A cysteine lay at the heart of this site, on a helix flanked by loop residues and a second helix. The target was a Sigma-70-like protein from the Terrabacteria group, possibly a single domain of it, and the binder was a nanobody. All structures and effects on binding were computed rather than measured.

Target: MLDEAERRYRSGEILRLIAGDLGVSRQRLAERLRDRGVRLRGEQPSPEQVLEMCRRYEQGESLARVGAKVGFNASTVRTNLLRAGVALRDPHGRER

Starting nanobody, numbered sequentially along the chain: QVQLVESGGGVVQAGGSLRLSCAASGSTDGITFLAWYRQAPGNVRRLVAAINRRRGWTNYEDSVRGRFTISRDNAENTVSLQMNSLKPEDTAIYYCNVLNLRSRGGPYSESWGQGTQVTVSS

Here is the predicted structure of the unmutated complex.
């Protein structure tokens, strides 16, 4: 059961679908996969979360701080800000 | 100090189309994003679509992707939502929203319209 779930996850399937097939919550499946040493992918931000990232970043928060507040790593925040048309600050200045 | 006026709501049969418009007036120079939200009975207000005022970025809630198109008119400070293939589940009050992100570290502002009802009958 869990070996197949890990295989499906590593092949690109999302946790919600796999968890639904197993009859467990997404959170519980994530915990079980982490316990097995599986590194989990981040979810894609919702459109509302992207706007919140933009608001926080433009108010001066670093990429990392925005990520901590919204629930995504700094790389994901950076990608979504650029996609949304937000200009990034100097990497040595205020982007931390 | 941004005033928003929505129009174009109404009653339509399932499978039909409507086009919503929102005109922004007042201190509009700092508007960065324009958006449509909707609130169905008994639910919280949720984002439907957003567009960057000056860039090519748009984003949509999954349930409307491919059916709804957000667009802007650069000269008129208007945002529109073309809604095709409407379903009863799209029934809601639709709100126009603008987000002003003037500068880094400065205050942002957000403005809302009064809402326009869209009702999709089966």
């Amino acid at each position: 059961m869990l070996d197949e779930a890990e295989r499906r996850y590593r092949s690109g399937e999302i946790l919600r679908l796999i968890a639904g097939d197993l009859g467990v919550s997404r959170q519980r499946l994530a915990e079980r996969l982490r316990d097995r040493g599986v590194r989990l992918r981040g979810e894609q931000p919702s459109p509302e979360q992207v706007l919140e990232m933009c608001r926080r970043y433009e108010q001066g928060e670093s990429l990392a701080r925005v990520g901590a507040k919204v629930g995504f790593n700094a790389s994901t925040v950076r990608t979504n800000l650029l996609r949304a048309g937000v200009a990034l600050r100097d990497p040595h200045g205020r982007e931390r | 100090q941004v005033q928003l006026v929505e129009s174009g709501g109404g009653v339509v049969q399932a499978g039909g189309s409507l086009r919503l418009s929102c005109a922004a007036s007042g201190s509009t120079d700092g508007i960065t994003f324009l958006a449509w939200y909707r609130q169905a009975p008994g639910n919280v207000r949720r984002l439907v679509a957003a567009i960057n005022r000056r860039r090519g970025w748009t984003n949509y809630e999954d349930s409307v992707r491919g059916r709804f198109t957000i667009s802007r008119d650069n000269a008129e400070n208007t945002v529109s939502l073309q809604m095709n293939s409407l379903k009863p589940e799209d029934t809601a009050i639709y709100y126009c929203n603008v987000l002003n992100l003037r500068s880094r570290g400065g205050p942002y502002s957000e403005s809302w319209g009064q809402g326009t009802q869209v009702t999709v009958s089966s």

At the start, the binder's Phe33 in CDR1 and Trp57 in CDR2 covered a largely nonpolar target patch around Leu51, Cys54 and Ala84. CDR3 reached the target's polar Arg55, Glu58 and Gln59. Each step edited the parent, the best design so far.

Step 1 combined Phe33Leu with Arg104Trp in CDR3, and was predicted to reduce affinity. Phe33 had rested on the target's Leu51, Cys54 and Ala84, while Arg104 had no lasting contact. The variant could not be placed reliably, so neither edit could be singled out.

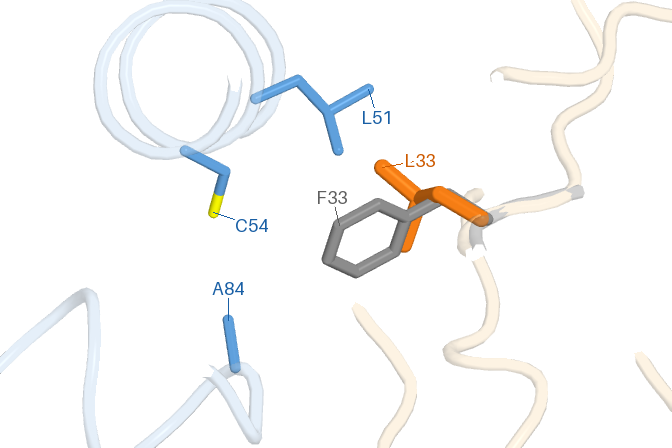
Phe33Leu is overlaid on the parent's pose, with the old side chain gray, the new one orange and target Leu51, Cys54 and Ala84 blue. These views use one predicted model apiece and draw its polar contacts as dashes; the text goes by what most predictions agree on, which may be fewer bonds.

In step 2, Arg55Ser in CDR2 with Ser103Arg and Tyr108Asn in CDR3 seemed inconsequential for predicted binding. Arg103 gained a salt bridge to target Glu58 and a hydrogen bond to the Ala87 backbone. Asn108 hydrogen-bonded to target Gln59 and the Arg55 backbone, where tyrosine had packed. However, Ser55 only grazed the target's Gly85 region and Trp57 lost Leu51, perhaps offsetting the polar gains. The parent was retained.

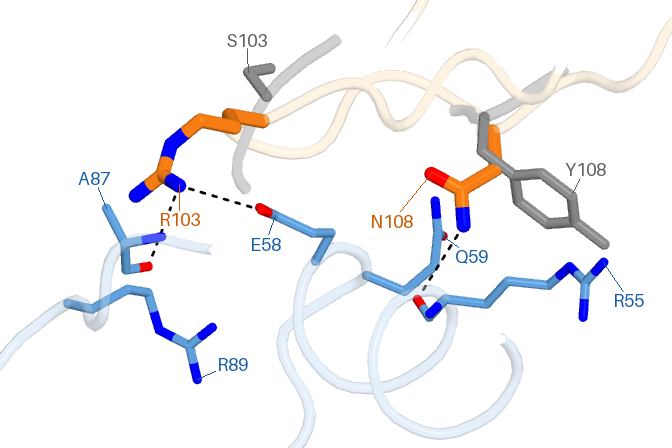
Tyr108Asn and Ser103Arg are shown with target Arg55, Glu58, Gln59 and Ala87.

Step 3, Asp29Ser in CDR1 with Arg55Lys, gave a better predicted binder than the parent. Position 29 made no stable contact before or after, and Lys55 lay against target Gly85 as arginine had. The contacts did not explain the gain. Both edits were carried forward.

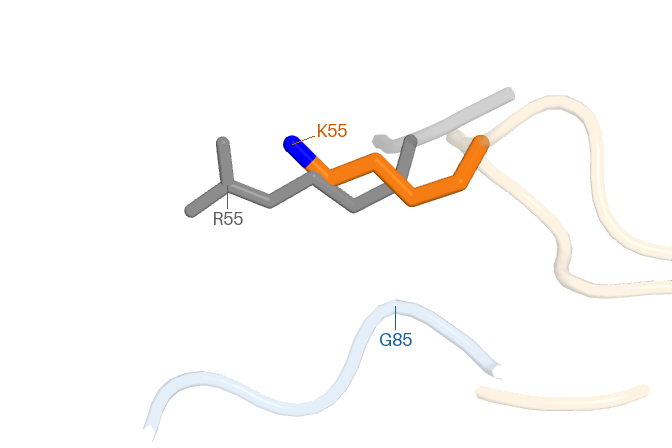
Arg55Lys is shown beside target Gly85.

Step 4, Leu101Gln in CDR3, was computed to lower affinity sharply. Leucine had packed against target Cys54, Arg55 and Glu58, and the variant had no dependable pose. In this parent, a polar amide may have been a poor substitute for that nonpolar packing.

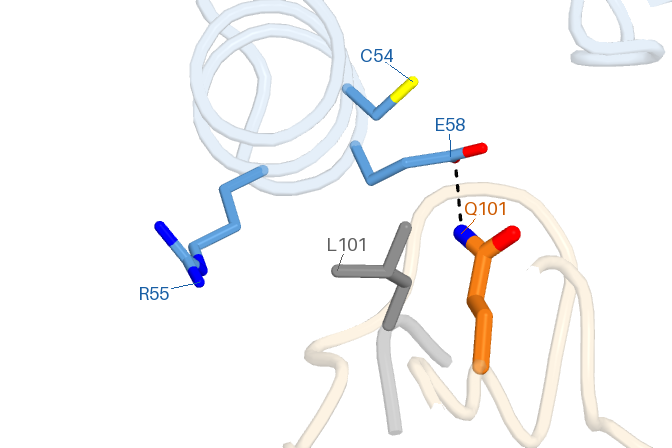
Leu101Gln is shown with target Cys54, Arg55 and Glu58.

In step 5, Leu99Ser and Tyr108Phe, both in CDR3, appeared strongly unfavorable to modelled binding. Both original residues had leaned on target Arg55, with Tyr108 also reaching Gln59. The edits removed most of one side chain and the hydroxyl of the other, and no clear binding mode emerged.

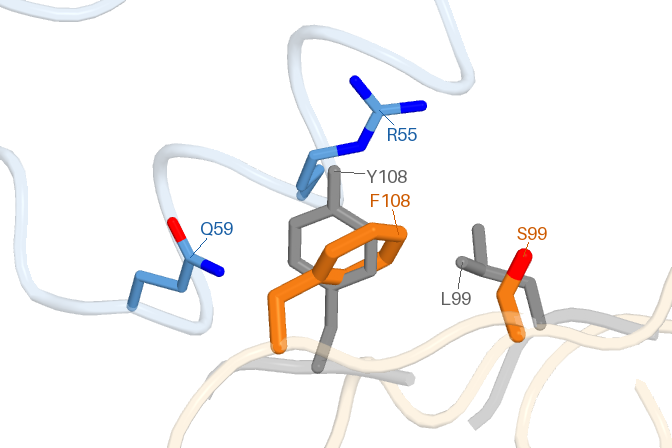
Tyr108Phe and Leu99Ser are shown with target Arg55 and Gln59.

Step 6, Trp57Tyr with Leu101Ile, yielded a worse predicted binder than the parent. The indole had spanned target Val50, Leu51, Arg83 and Ala84. A smaller ring might cover less of that surface, and isoleucine's early branch might fit differently against Cys54, but the uncertain pose left both ideas open.

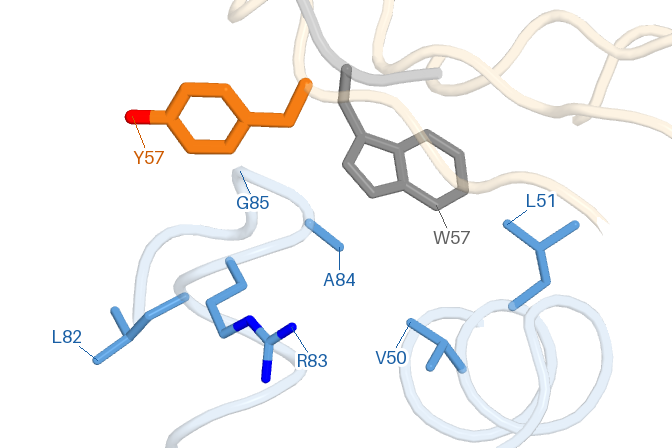
Trp57Tyr is shown with target Val50, Leu51, Arg83 and Ala84.

Step 7 paired Leu99Trp with Leu101Phe, and was predicted to be a strongly affinity-reducing change. The two leucines had sat against the target helix around Arg55. The variant lacked a trustworthy pose, possibly because two aromatic rings crowded that space.

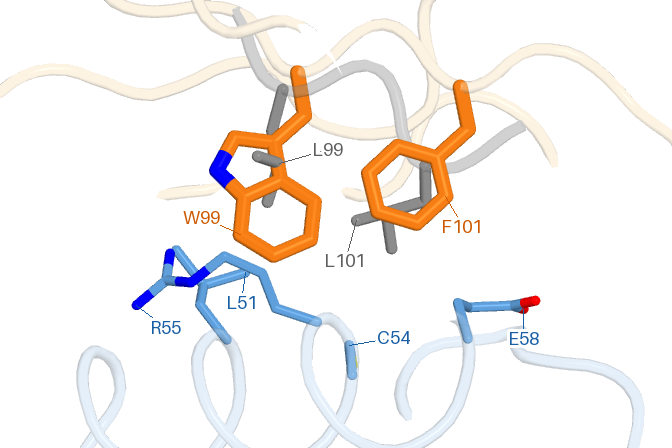
Leu101Phe and Leu99Trp are overlaid on the parent's pose near target Leu51, Cys54, Arg55 and Glu58.

In step 8, Phe33Leu with Tyr108Arg looked unfavorable to predicted binding. The pair removed one ring from the target's nonpolar patch and another from its Arg55 and Gln59. Arg108 might also have been repelled by target Arg55, though the complex was too uncertain to tell.

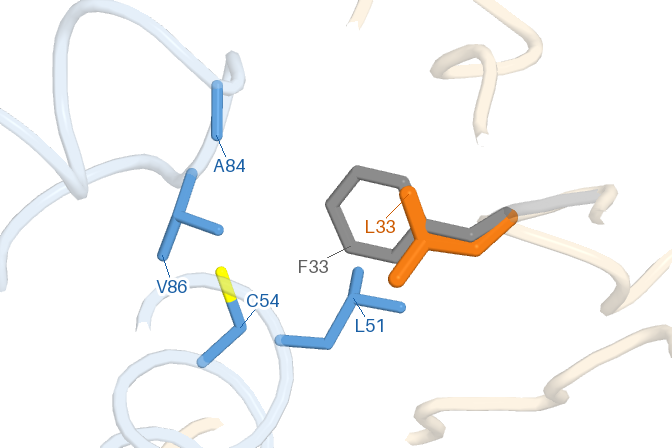
Phe33Leu is overlaid on the parent's pose beside target Leu51, Cys54, Ala84 and Val86.

Step 9 made Phe33Leu alone, and the variant was expected to bind far worse than the parent. No reliable pose replaced the ring's contacts with target Leu51, Cys54 and Ala84. Since leucine is also hydrophobic, the patch probably needed phenylalanine's breadth and flat shape.

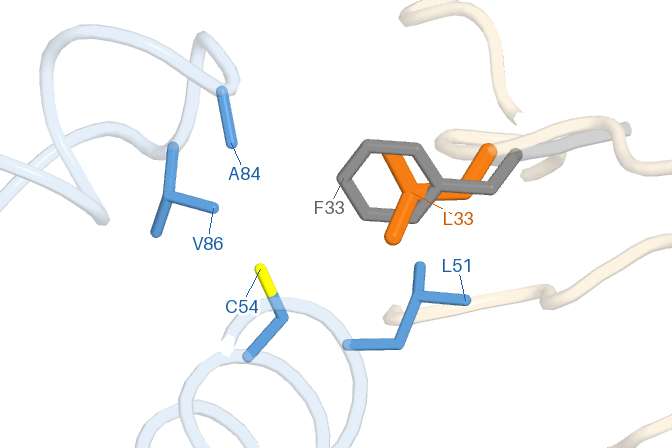
Phe33Leu is shown with target Leu51, Cys54, Ala84 and Val86.

Step 10, Tyr108Ile, was computed to enhance affinity. Isoleucine packed against target Arg55 and Gln59, as tyrosine had. The contact evidently needed no ring, and a compact side chain may have fitted more easily. This variant became the parent.

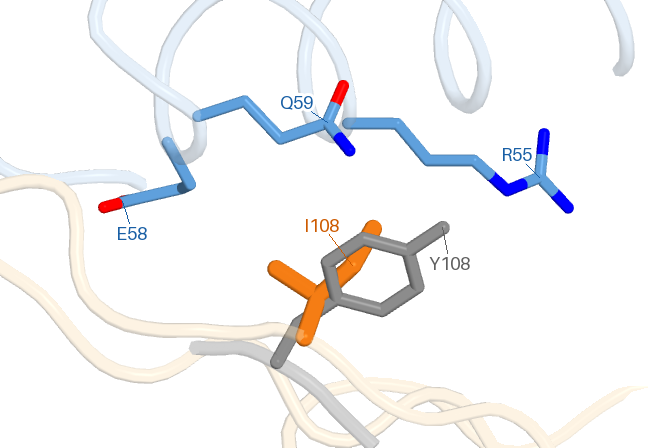
Tyr108Ile is shown with target Arg55, Glu58 and Gln59.

In step 11, Arg54Asn and Lys55Arg in CDR2, together with Leu101Gln, seemed very unfavorable to predicted binding. The binder's Arg54 had no stable contact, Lys55 had touched target Gly85, and Leu101 had packed on Cys54 and Glu58. As in step 4, a variant with Gln101 could not be positioned with confidence.

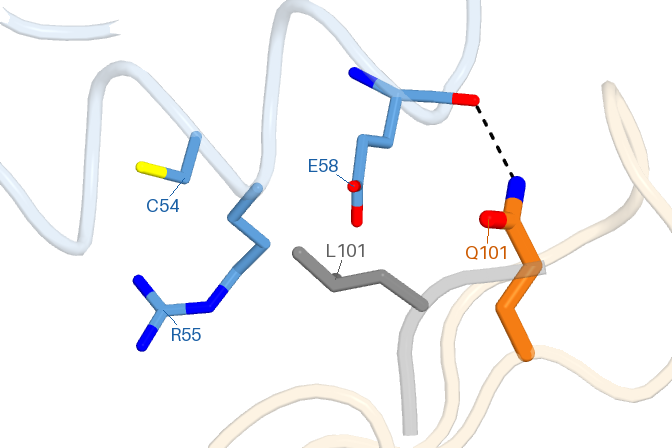
Leu101Gln is shown beside target Cys54, Arg55 and Glu58.

Step 12 combined Arg54Asn, Leu101Gln and Ile108Asp, giving a far better predicted binder than the parent. The pose shifted. Gln101 only brushed target Glu58 and Gln59, and neither Asn54 nor Asp108 held a contact. The binder's Thr32 gained packing and a hydrogen bond with Glu58, and Leu99 reached Leu51. Meanwhile Trp57 lost Leu51, and the binder's Glu110 lost a salt bridge to target Arg55.

The gain therefore seemed to come from reseating the binder. This variant differed from step 11 only in having Lys55 and Asp108, which suggested that the effect of Gln101 depended on its surroundings. No edit could take sole credit, and all three were carried forward.

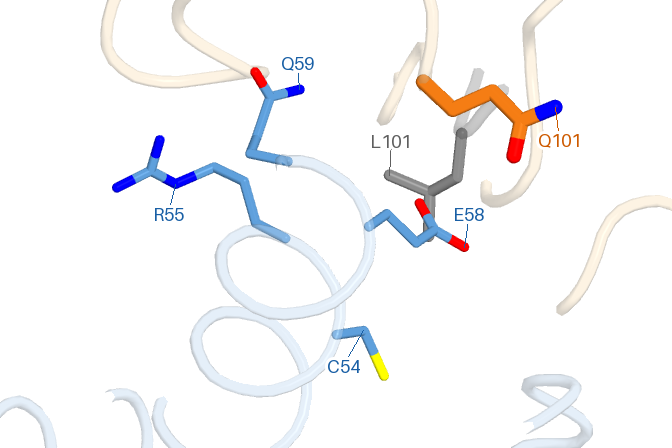
Leu101Gln is shown with target Cys54, Arg55, Glu58 and Gln59.

Step 13 made Trp57Tyr, Gln101Thr and, in CDR3, Gly105Glu, and was predicted to reduce affinity greatly. Thr101 packed on target Cys54 and Arg55 and hydrogen-bonded to Glu58 and Gln59, while the binder's Arg102 gained a salt bridge to Glu58. However, Tyr57 traded target Val50 for Gly85, and position 105 lost its backbone hydrogen bond to Arg55. Thr32 also left Glu58, and Phe33 left Val86. The lost contacts apparently mattered more than the new ones.

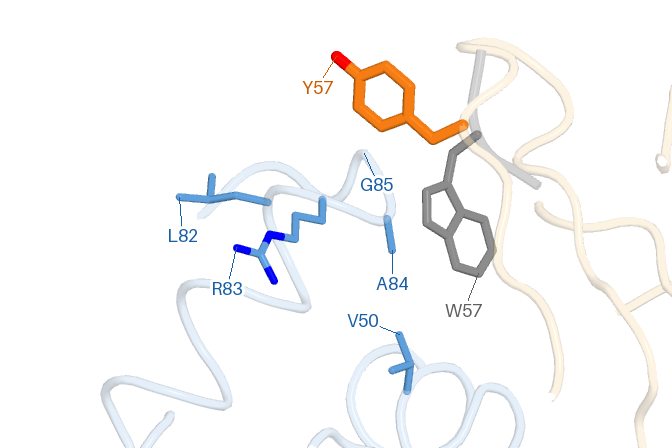
Trp57Tyr is shown with target Val50, Arg83, Ala84 and Gly85.

In step 14, Gln101Tyr appeared highly unfavorable to modelled binding. Tyrosine packed against target Cys54, Arg55 and Glu58, where glutamine had made only slight contact with the helix, but the binder's Ser103 lost its backbone hydrogen bond to Gln59. Filling this space may have displaced the CDR3 loop.

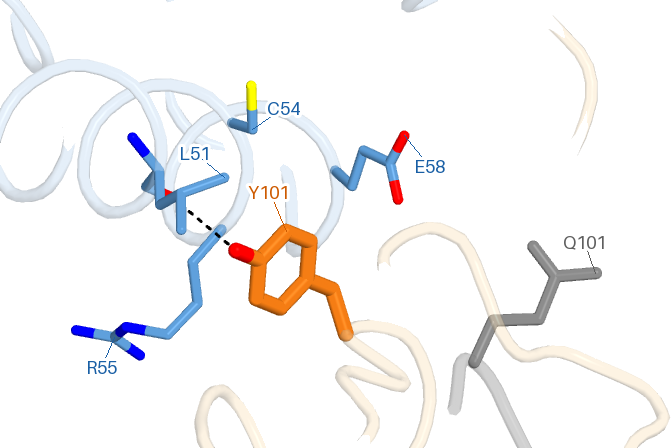
Gln101Tyr is shown with target Leu51, Cys54, Arg55 and Glu58, with the parent overlaid on the variant's pose.

Step 15, Leu99Thr, produced a far worse predicted binder than the parent. Leu99 had by then been packing against target Leu51, Cys54 and Arg55, and the variant found no settled pose. The shorter, more polar threonine probably could not fill the same space.

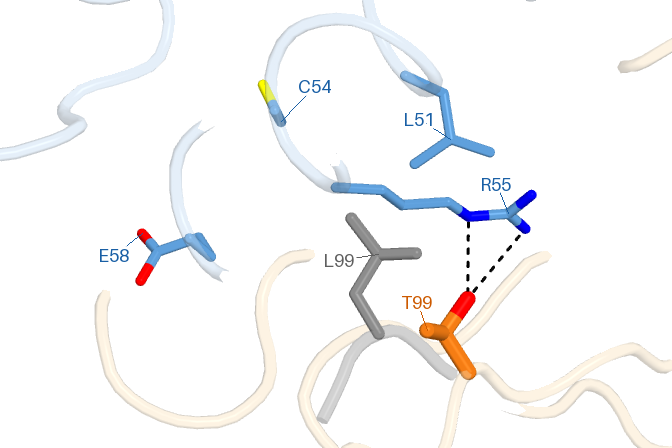
Leu99Thr is shown with target Leu51, Cys54, Arg55 and Glu58.

Step 16, Leu99Glu with Arg104Ser, was computed to weaken affinity severely. Arg104 had only skimmed target Gln59, whereas Leu99 was central. A carboxylate beside target Leu51 and Cys54 was the likelier cause, despite the nearby Arg55, but the pose was unresolved and the edits were not separated.

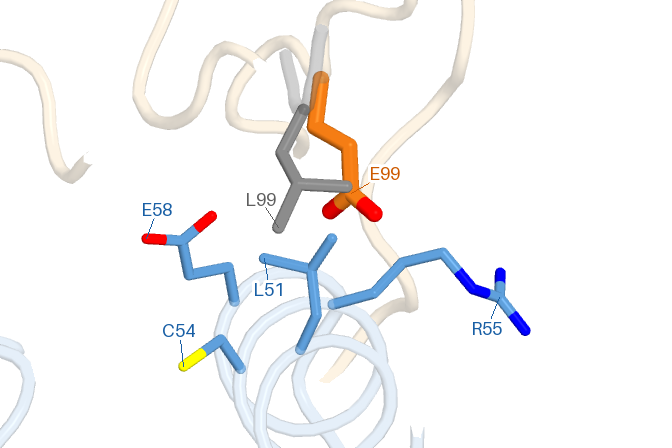
Leu99Glu is overlaid on the parent's pose near target Leu51, Cys54, Arg55 and Glu58.

In step 17, Phe33Leu with Leu99Phe seemed strongly unfavorable to predicted binding. Both original residues had shared target Leu51 and Cys54, with Phe33 also covering Ala84 and Val86. Exchanging them preserved the composition but gave no credible pose, suggesting that the placement of each shape mattered.

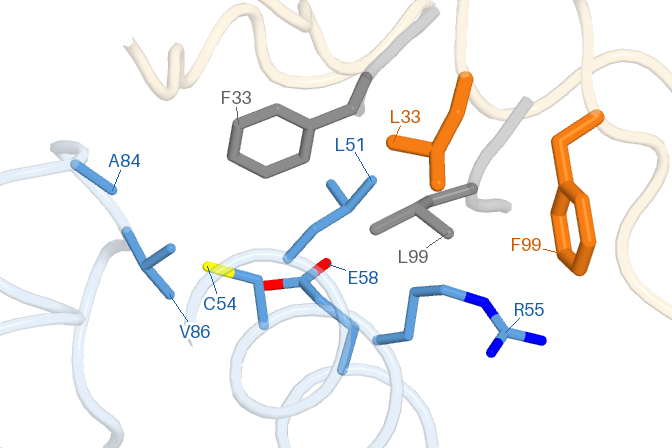
Phe33Leu and Leu99Phe are shown with target Leu51, Cys54, Arg55, Ala84 and Val86.

The best design came from step 12 and differed from the start by Asp29Ser, Arg54Asn, Arg55Lys, Leu101Gln and Tyr108Asp. It was predicted to bind far better than the starting nanobody, with a confidently modelled interface.

Final nanobody: QVQLVESGGGVVQAGGSLRLSCAASGSTSGITFLAWYRQAPGNVRRLVAAINRNKGWTNYEDSVRGRFTISRDNAENTVSLQMNSLKPEDTAIYYCNVLNQRSRGGPDSESWGQGTQVTVSS

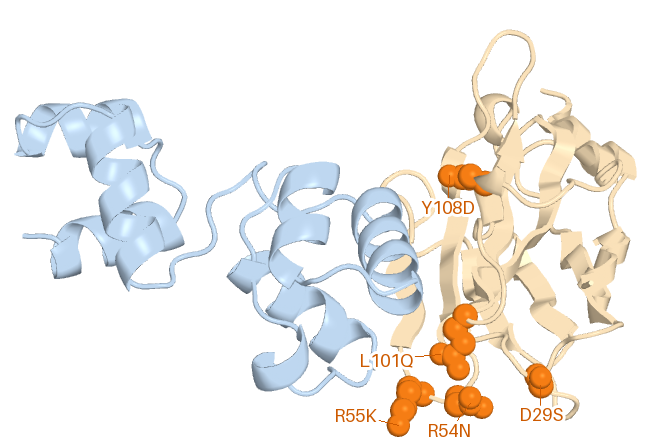
The whole final complex is shown with the target pale blue, the binder pale orange and the side chains that differ from the start as orange spheres.

The predictions favored a closely fitted nonpolar core over the target's Leu51, Cys54 and Ala84, with a broad ring at binder position 33 and a medium aliphatic side chain at 99. Every variant that replaced Phe33 or Leu99 fared worse. Trp57 covered target Val50, Arg83 and Ala84, and tyrosine there was disfavored, though only tested alongside other edits. The binder's Leu47, Ala50 and Asn59, never varied, extended the packing across target Pro47, Glu48 and Leu51.

Around that core, the favored design made hydrogen bonds from Thr32 to target Glu58, from Asn52 to the Ala84 backbone, and from the backbone of Ser103 and Gly105 to Gln59 and Arg55. It left positions 101 and 108 polar and largely unengaged, although Gln101 was favored only in the shifted pose, alongside Asp108. The predictions argued against shrinking or charging the core, putting a ring at 101, or trading established contacts for new salt bridges.